An arginine on a surface loop was the landmark of this site on a class IV aminotransferase from Haemophilus. Beside it ran a strand bearing isoleucine, phenylalanine, serine and valine, and a neighbouring strand carried two more arginines. The binder was a nanobody, altered one mutant at a time. All structures described here, and all gains, losses and ties in binding, were computed rather than measured.

The target sequence was: MSQFPVFETIAILDGIPQNLAFHQARMDNAIEKLFKQTSVFNLAEIIQVPERYQNGLVRCRIDYNQQDYHIIFSVYQKREIKSYQAVYFDTLDYIFKYSNRENFDLIKIEKDEAIIIQNGKVTDCRVGNLLFLKNNIWYSPKDYLLKGTQLSYLLSQNKIKLVEIKIEDLHQYEKIMMINAMNPFDESRAISTQHITL

The starting nanobody was: EVQLLESGGGLVQPGGSLRLSCAASGRTSGIYVMAWFRQAPGKERELVSEINWEGDTYYADSVKGRFTISRDNSKNTLYLQMNSLKPEDTAVYYCNARLLIGRIHVEYWGQGTLVTVSS

Computed backbone of the complex, before any changes:
């Protein structure tokens, strides 16, 4: 395990960290489960947003272990995902936000983003959770690999429902959207499931 | 310590192109962001473009679609390809790098290279 085996990605919007409580909870859980220790970090105290990043959307990355961390910032520009490609990867394990992402490098696609399928069920994309629209209700795969902070937020607000989504049932959904800390729920980012390549 | 050396500035007509380079030397292993800033006469220094440790890029609205930032890690060199140049792009362009040494963020600046866009 590397010196900093886990990380968090936190959106800083106009100098203000977003969804900090969800990030704190995930960090605390990772420290408790991976290191058998009580978390000692307070994200509100350790994130000091530099003057350079007080405007716009900024990516804050925190790499950490049980005793130490480091924080780096960069300006973030949202990307447009116009297509998805289903990829079968039954052995992929990503239950914590591991800094080692070598297994994701094994995913070879020609489309903008992957839909990872495990045992015939939809899980995540490479960079976040997935949402699917059916009959004016947004659903997310209950078989997600990593419970993202944006996913957790949306569940806490009763805006989405977790459901098993089998690959053969994808045609029942009208739209797909990727979500993560940097790309929160926004219906304007949703695209037709017709742009999914199976 | 990191030294940043810019090159590629000069006089160019509107609609023309220039390619700026920034060679980084010294202790470069901790660099997590490199960027181009510019400062026109009488104006504050402004961020033009940034590239981070994963290769993600940012562009100011005024240059989006015209400028392309890139980094050659084998040469520790940052580039800015500037196309469709306008008189408003006239400025001194500065290379910038941010490094993490332990928990301390350190910022280095180049000396700048002048770009003049004039008929």
């Amino acid at each position: 395990m590397s010196q900093f085996p886990v990380f968090e990605t936190i959106a800083i919007l106009d100098g203000i960290p977003q969804n900090l409580a969800f990030h704190q909870a995930r960090m605390d859980n990772a420290i408790e489960k991976l290191f058998k220790q009580t978390s000692v970090f307070n994200l509100a105290e350790i994130i000091q947003v530099p003057e350079r990043y007080q405007n716009g959307l900024v990516r804050c990355r925190i790499d950490y272990n049980q005793q130490d961390y480091h924080i780096i910032f960069s300006v973030y520009q949202k990307r447009e995902i116009k297509s998805y490609q289903a990829v079968y990867f039954d052995t992929l394990d990503y239950i914590f936000k591991y800094s080692n992402r070598e297994n994701f490098d094994l995913i070879k696609i020609e489309k903008d983003e992957a839909i990872i399928i495990q045992n015939g069920k939809v899980t995540d994309c490479r960079v976040g959770n997935l949402l699917f629209l059916k009959n004016n209700i947004w659903y997310s795969p209950k078989d997600y690999l990593l419970k993202g902070t944006q996913l957790s937020y949306l569940l806490s607000q009763n805006k989405i429902k977790l459901v098993e989504i089998k690959i053969e049932d994808l045609h029942q959904y009208e739209k797909i959207m990727m979500i993560n800390a940097m790309n929160p729920f926004d219906e304007s980012r949703a695209i037709s499931t017709q742009h999914i390549t199976l | 310590e990191v030294q940043l050396l810019e090159s590629g500035g000069g006089l160019v007509q509107p609609g023309g192109s220039l390619r700026l380079s920034c060679a980084a030397s010294g202790r470069t292993s901790g660099i997590y962001v490199m960027a181009w800033f510019r400062q026109a006469p009488g104006k504050e220094r402004e961020l033009v473009s940034e590239i981070n440790w994963e290769g993600d890029t940012y562009y100011a609205d005024s240059v989006k679609g015209r400028f392309t930032i890139s980094r050659d890690n084998s040469k520790n060199t940052l580039y800015l390809q500037m196309n469709s140049l306008k008189p408003e792009d006239t400025a001194v362009y500065y290379c910038n790098a941010r490094l993490l040494i332990g928990r301390i963020h350190v910022e280095y600046w180049g000396q700048g290279t002048l770009v003049t866009v004039s008929s």

Residues were numbered sequentially along each chain, not by an antibody scheme.

The mutation p.Tyr32Trp, in CDR1, was expected to weaken the complex. The binder's tyrosine had rested against target Ile72, whereas the tryptophan mutant could not be placed reliably on the target. The larger ring may have fitted this spot poorly, and the starting design was retained.

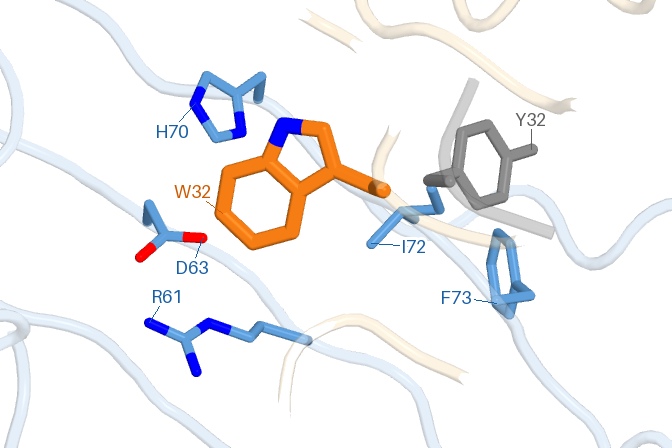
Position 32 in p.Tyr32Trp near target Arg61, Ile72 and Phe73, with the old side chain gray, the new one orange and target residues blue. Here and below, any dashes link polar atoms that lie close in one sampled model; some don't hold up in repeat predictions, and the text doesn't count them.

As a result of p.Tyr58Leu in CDR2 together with p.Asn96Asp in CDR3, predicted affinity decreased. The binder's Tyr58 had lain against target Val75 and Gln77, and its Asn96 had hydrogen-bonded to target Arg52, the loop arginine. An aspartate might in principle pair with that arginine, but no dependable model of the complex emerged, and the two effects could not be separated.

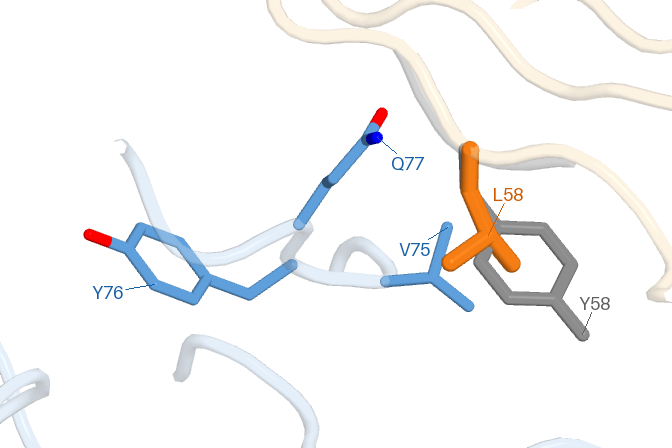
The p.Tyr58Leu substitution beside target Val75, Tyr76 and Gln77.

The p.Trp53Tyr mutant, altered in CDR2, was impaired in modelled binding. The binder's tryptophan had spanned target Arg59, Arg61 and Ile72; with tyrosine, the binding mode became uncertain. A broad indole can lie against both arginine and aliphatic side chains, and a single ring probably covered too little of them.

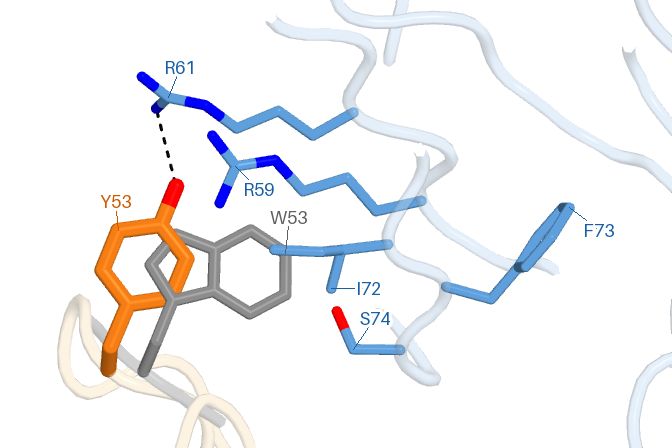
The p.Trp53Tyr substitution near target Arg59, Arg61 and Ile72.

With p.Tyr58Leu alone, the complex was predicted to form less readily. Again no reliable arrangement was found, so this mutation was harmful even without the aspartate. Leucine, though hydrophobic, apparently could not replace a flat ring over target Val75 and Gln77.

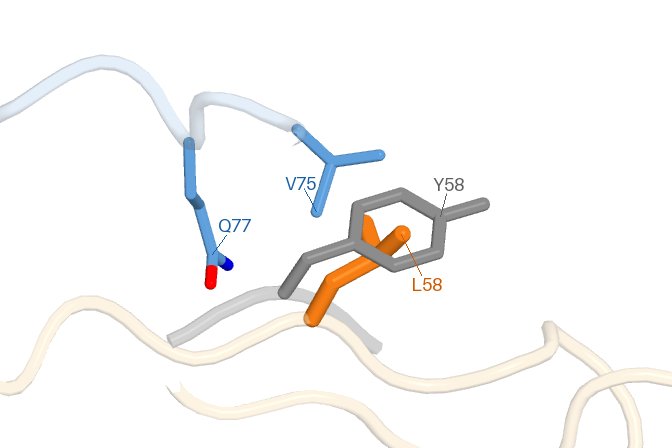
The single p.Tyr58Leu mutation beside target Val75 and Gln77.

The p.Tyr32Ser form was computed to perform worse than the best design so far, still the starting nanobody. Serine kept a hydroxyl but lacked the ring that had met target Ile72, and the model did not settle on a binding mode. Shrinking this side chain thus seemed no more welcome than enlarging it.

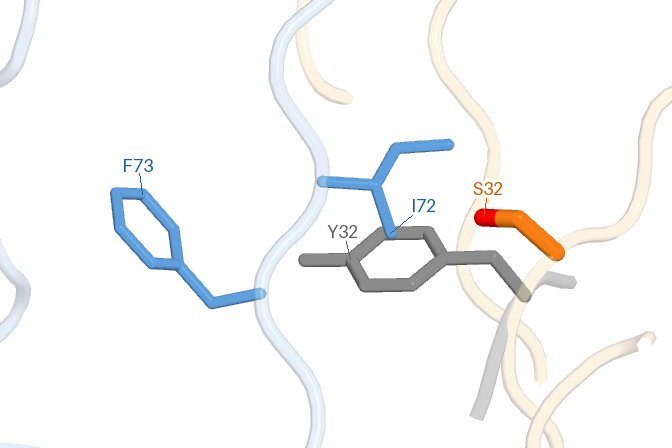
The p.Tyr32Ser substitution beside target Ile72 and Phe73.

For p.Tyr58Arg combined with p.Gly102Ala in CDR3, the prediction was unfavorable. The binder's Gly102 had only grazed target His70, while the arginine put a flexible cation in place of the ring on target Val75 and Gln77. That loss was a plausible cause, but the complex was too uncertain to interpret, and the alanine was never tested alone.

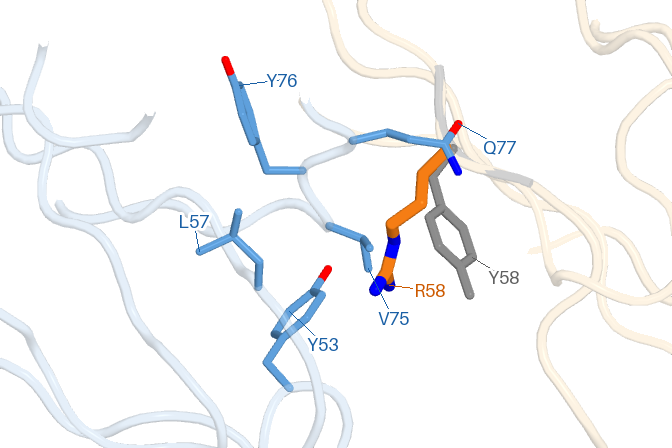
The p.Tyr58Arg mutant, overlaid on the earlier design's pose, near target Val75, Tyr76 and Gln77.

The pair p.Tyr32His and p.Tyr59Phe was expected to weaken the complex. Histidine offered target Ile72 a smaller, more polar ring. The binder's Tyr59, in CDR2, had bonded to target Gln77 through its backbone, which phenylalanine could in principle also do. Suspicion therefore leaned toward the histidine, though no trustworthy structure was available to check it.

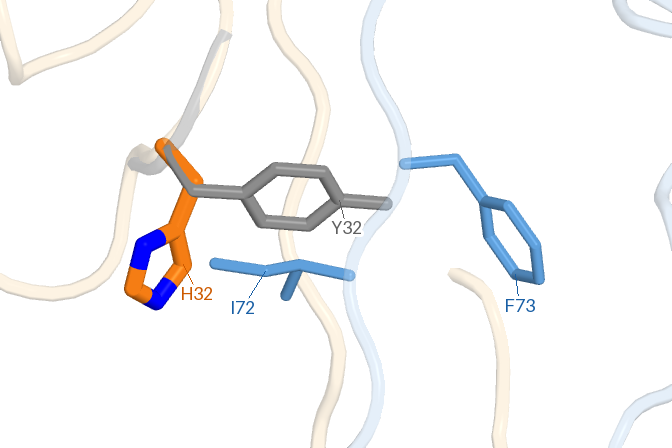
The p.Tyr32His substitution, overlaid on the earlier design's pose, beside target Ile72 and Phe73.

As a result of p.Tyr58Trp, predicted affinity increased. Tryptophan preserved the contacts with target Val75 and Gln77 and also reached Tyr76. Unlike leucine or arginine, it extended the flat aromatic surface, which probably suited this end of the target strand. This mutant became the best design so far.

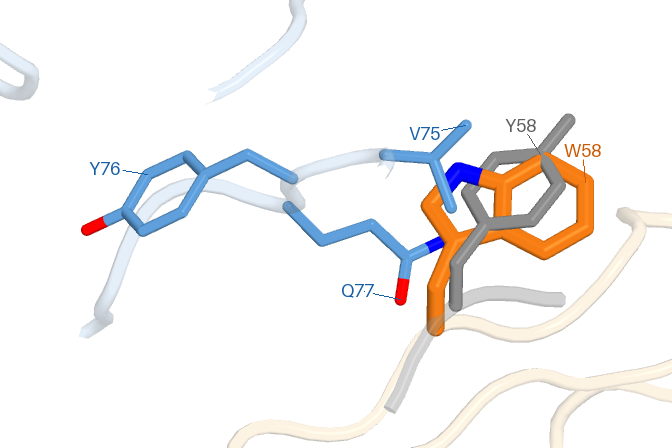
The p.Tyr58Trp substitution beside target Val75, Tyr76 and Gln77.

The p.His105Asn mutant, altered in CDR3, was about unchanged in modelled binding. Histidine had hydrogen-bonded to the backbone of target Ile71 and leaned on Ile72, whereas asparagine only brushed them. The bond from binder Asn52 to target Ser74 also disappeared. The contacts did not explain why these losses cost so little, and histidine was kept.

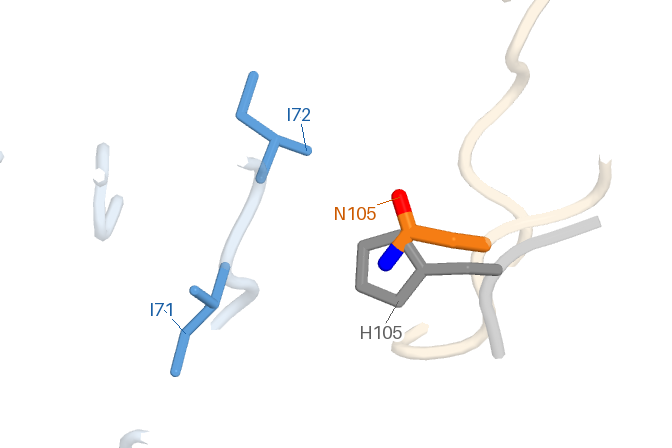
The p.His105Asn substitution beside target Ile71 and Ile72.

Upon p.Trp53Phe together with p.Arg98Leu in CDR3, the complex was predicted to form more readily. The binder's Arg98 had pressed against target Arg52, bringing like charges together; leucine removed that pairing and lay against target Tyr53. Phenylalanine, however, kept no stable hold on the patch that tryptophan had covered, which by then included target Phe73 and Ser74.

Elsewhere, binder Tyr32, Val33 and Phe37 gained contacts with target Phe73, Ser74 and Arg52, respectively. Binder Trp58 left target Tyr76, Leu100 left Ile72, and His105 lost its bond to Ile71. Relief of repulsion may have outweighed the losses, although this mutant alone could not show that. Both mutations were carried forward.

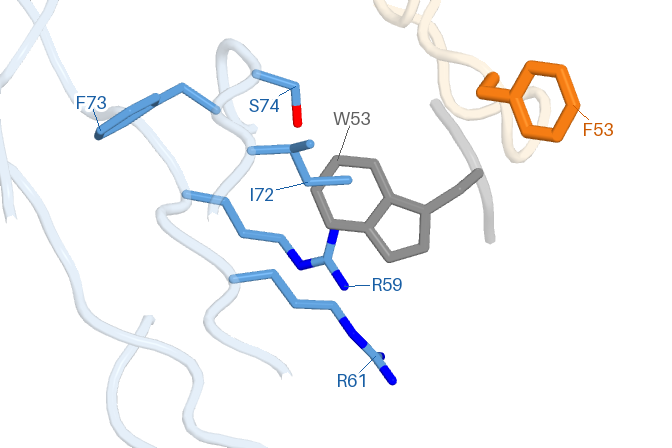
The p.Trp53Phe substitution near target Arg59, Arg61, Ile72, Phe73 and Ser74.

The form carrying p.Ala35Tyr and p.Arg103Trp was computed to perform far worse than the best design so far, and it had no well-defined position on the target. In CDR3, the binder's Arg103 had formed a salt bridge with target Asp68 and both bonded to and rested on Tyr69. Tryptophan could not supply that charge. In CDR1, tyrosine added bulk where alanine had just skimmed target Arg52. Either change could have been responsible.

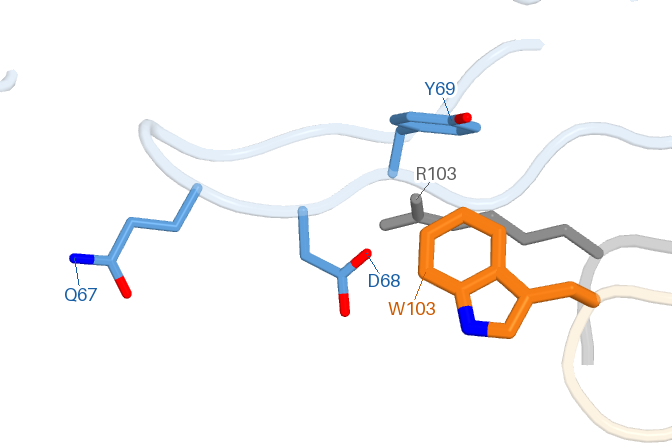
The p.Arg103Trp substitution, overlaid on the earlier design's pose, near target Gln67, Asp68 and Tyr69.

For the reversion p.Phe53Trp, the prediction was favorable. Where phenylalanine had made no lasting contact, the indole lay against target Arg61, Ile72, Phe73 and Ser74, and binder Leu100 returned to Ile72. The earlier double mutant's gain could now be assigned to p.Arg98Leu, with phenylalanine a handicap. The best design so far thus carried Trp53, Trp58 and Leu98.

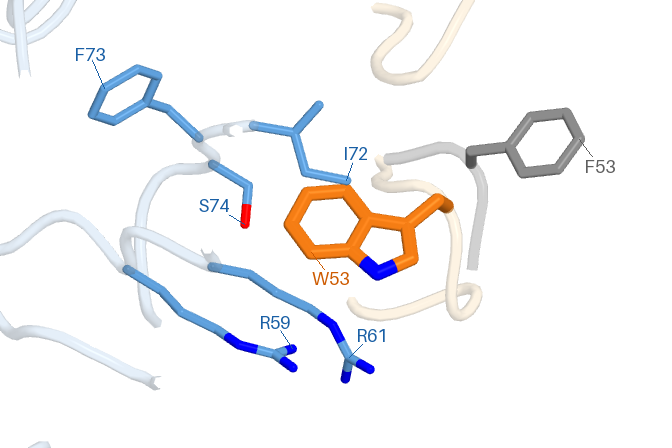
The p.Phe53Trp reversion near target Arg61, Ile72, Phe73 and Ser74.

The reversion p.Trp58Tyr was expected to leave the complex about as strong as before. Both rings contacted target Val75 and Gln77, and binder Glu107 gained some packing against target Arg52. Tryptophan no longer reached target Tyr76 in this background, which may explain why its earlier advantage had faded. It was nevertheless retained.

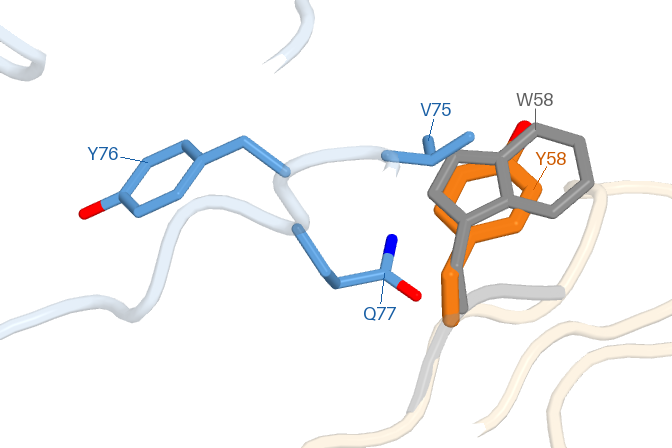
The p.Trp58Tyr reversion beside target Val75, Tyr76 and Gln77.

As a result of p.Tyr32Arg, predicted affinity fell sharply. The binder's tyrosine had contacted both target Ile72 and Phe73, but arginine kept only Ile72, and binder Val33 lost its contact with target Ser74. A flexible, charged chain was probably a poor partner for two hydrophobic residues, and tyrosine stayed.

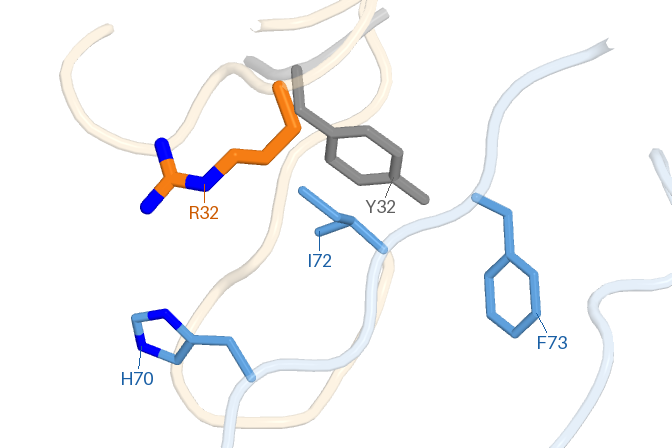
The p.Tyr32Arg substitution near target His70, Ile72 and Phe73.

The mutant combining p.Val33Thr in CDR1 with p.Trp53Tyr was severely impaired in modelled binding. Valine had sat against target Ser74, whereas threonine only grazed target Arg52, Tyr53 and Phe73. The new tyrosine held none of tryptophan's contacts steadily. Binder Tyr32 also lost target Phe73, and binder Asn52 lost Ser74. New contacts at the margins, including a hydrogen bond from binder Trp58 to target Gln77, did not compensate. The result agreed with the earlier smaller rings at position 53, but threonine's share remained unknown.

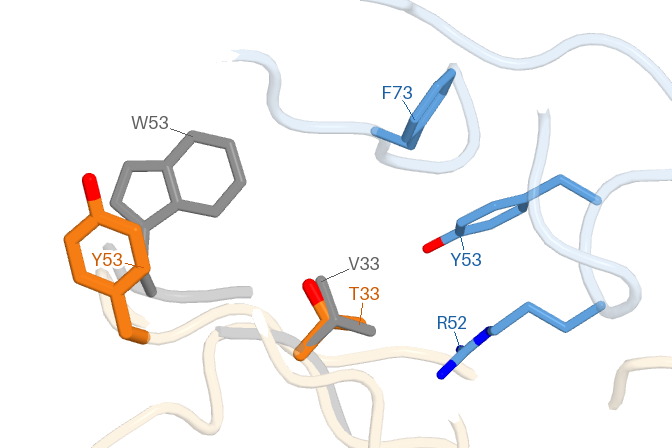
The p.Trp53Tyr and p.Val33Thr mutant near target Arg52, Tyr53 and Phe73, with the old binder overlaid on the new pose.

Upon p.Tyr32Leu together with p.Thr57His in CDR2, the complex was predicted to form much less readily, and its geometry was unresolved. Leucine replaced the ring on target Ile72 and Phe73, while histidine enlarged a residue that had scarcely met target Gln77. The loss fitted a preference for tyrosine at binder position 32, although histidine could also have contributed.

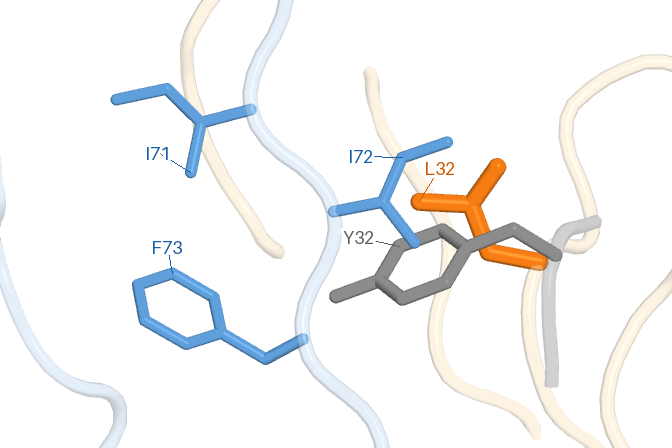
The p.Tyr32Leu substitution near target Ile71, Ile72 and Phe73.

The p.Glu50Ser form, altered in CDR2, was computed to perform far worse than the best design so far. The binder's glutamate had formed a salt bridge with target Arg52, hydrogen-bonded to target Tyr53 and the Val75 backbone, and nestled against Ser74 and Val75. With serine, no credible complex was obtained. It presumably lacked both the charge and the reach to tie the target's loop and strand together.

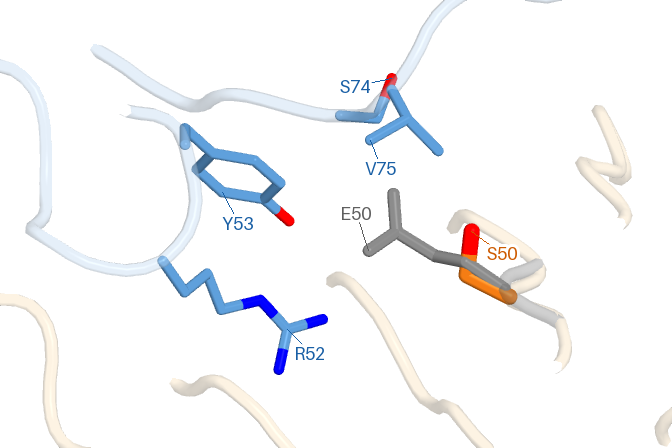
The p.Glu50Ser mutant, overlaid on the earlier design's pose, near target Arg52, Tyr53, Ser74 and Val75.

For p.Leu98Ile, the prediction was favorable. Leucine had contacted only target Tyr53, while its isomer also lay against target Arg52. Branching nearer the backbone seemed to let the side chain meet the arginine without restoring the charge repulsion, and the mutation was kept.

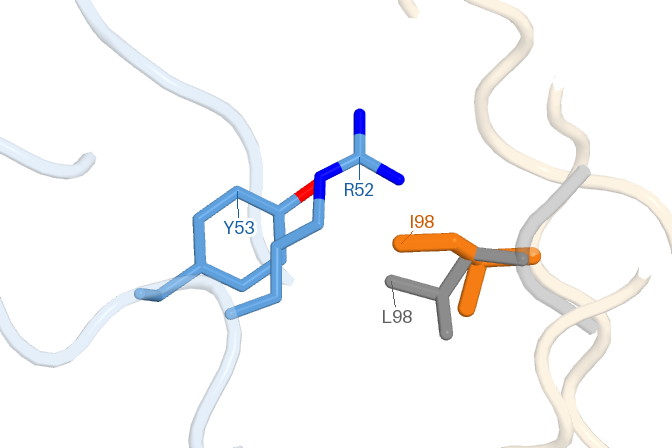
The p.Leu98Ile substitution beside target Arg52 and Tyr53.

That mutant was the best design overall. It differed from the start only by p.Tyr58Trp and p.Arg98Ile, yet it was predicted to bind far better, with a confidently modelled interface.

Its sequence was: EVQLLESGGGLVQPGGSLRLSCAASGRTSGIYVMAWFRQAPGKERELVSEINWEGDTWYADSVKGRFTISRDNSKNTLYLQMNSLKPEDTAVYYCNAILLIGRIHVEYWGQGTLVTVSS

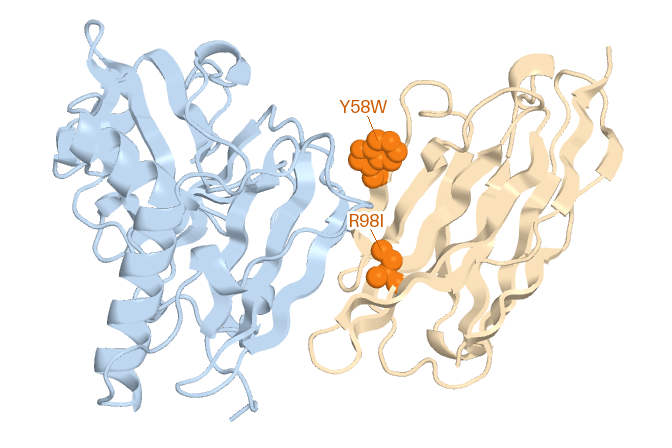
The final complex, with the target pale blue, the binder pale orange and the side chains that differ from the start shown as orange spheres.

Around target Arg52, the predictions favored a long acid at binder position 50 and an uncharged, branched side chain at 98, with isoleucine the best tried. Along the strand from target Ile72 to Val75 and on to Gln77, they favored aromatic binder residues: tyrosine at 32, tryptophan at 53, and tryptophan or tyrosine at 58.

Further salt bridges joined binder Glu107 to target Arg52, Glu54 and Asp56 to the Arg59 and Arg61 patch, and binder Arg103 to target Asp68, though none was tested in isolation. Binder position 105 tolerated asparagine. The changes to avoid, by these predictions, were a positive charge at binder position 98, a short neutral residue at 50, a smaller ring at 53, a non-aromatic residue at 58, and any of the tested replacements for Tyr32.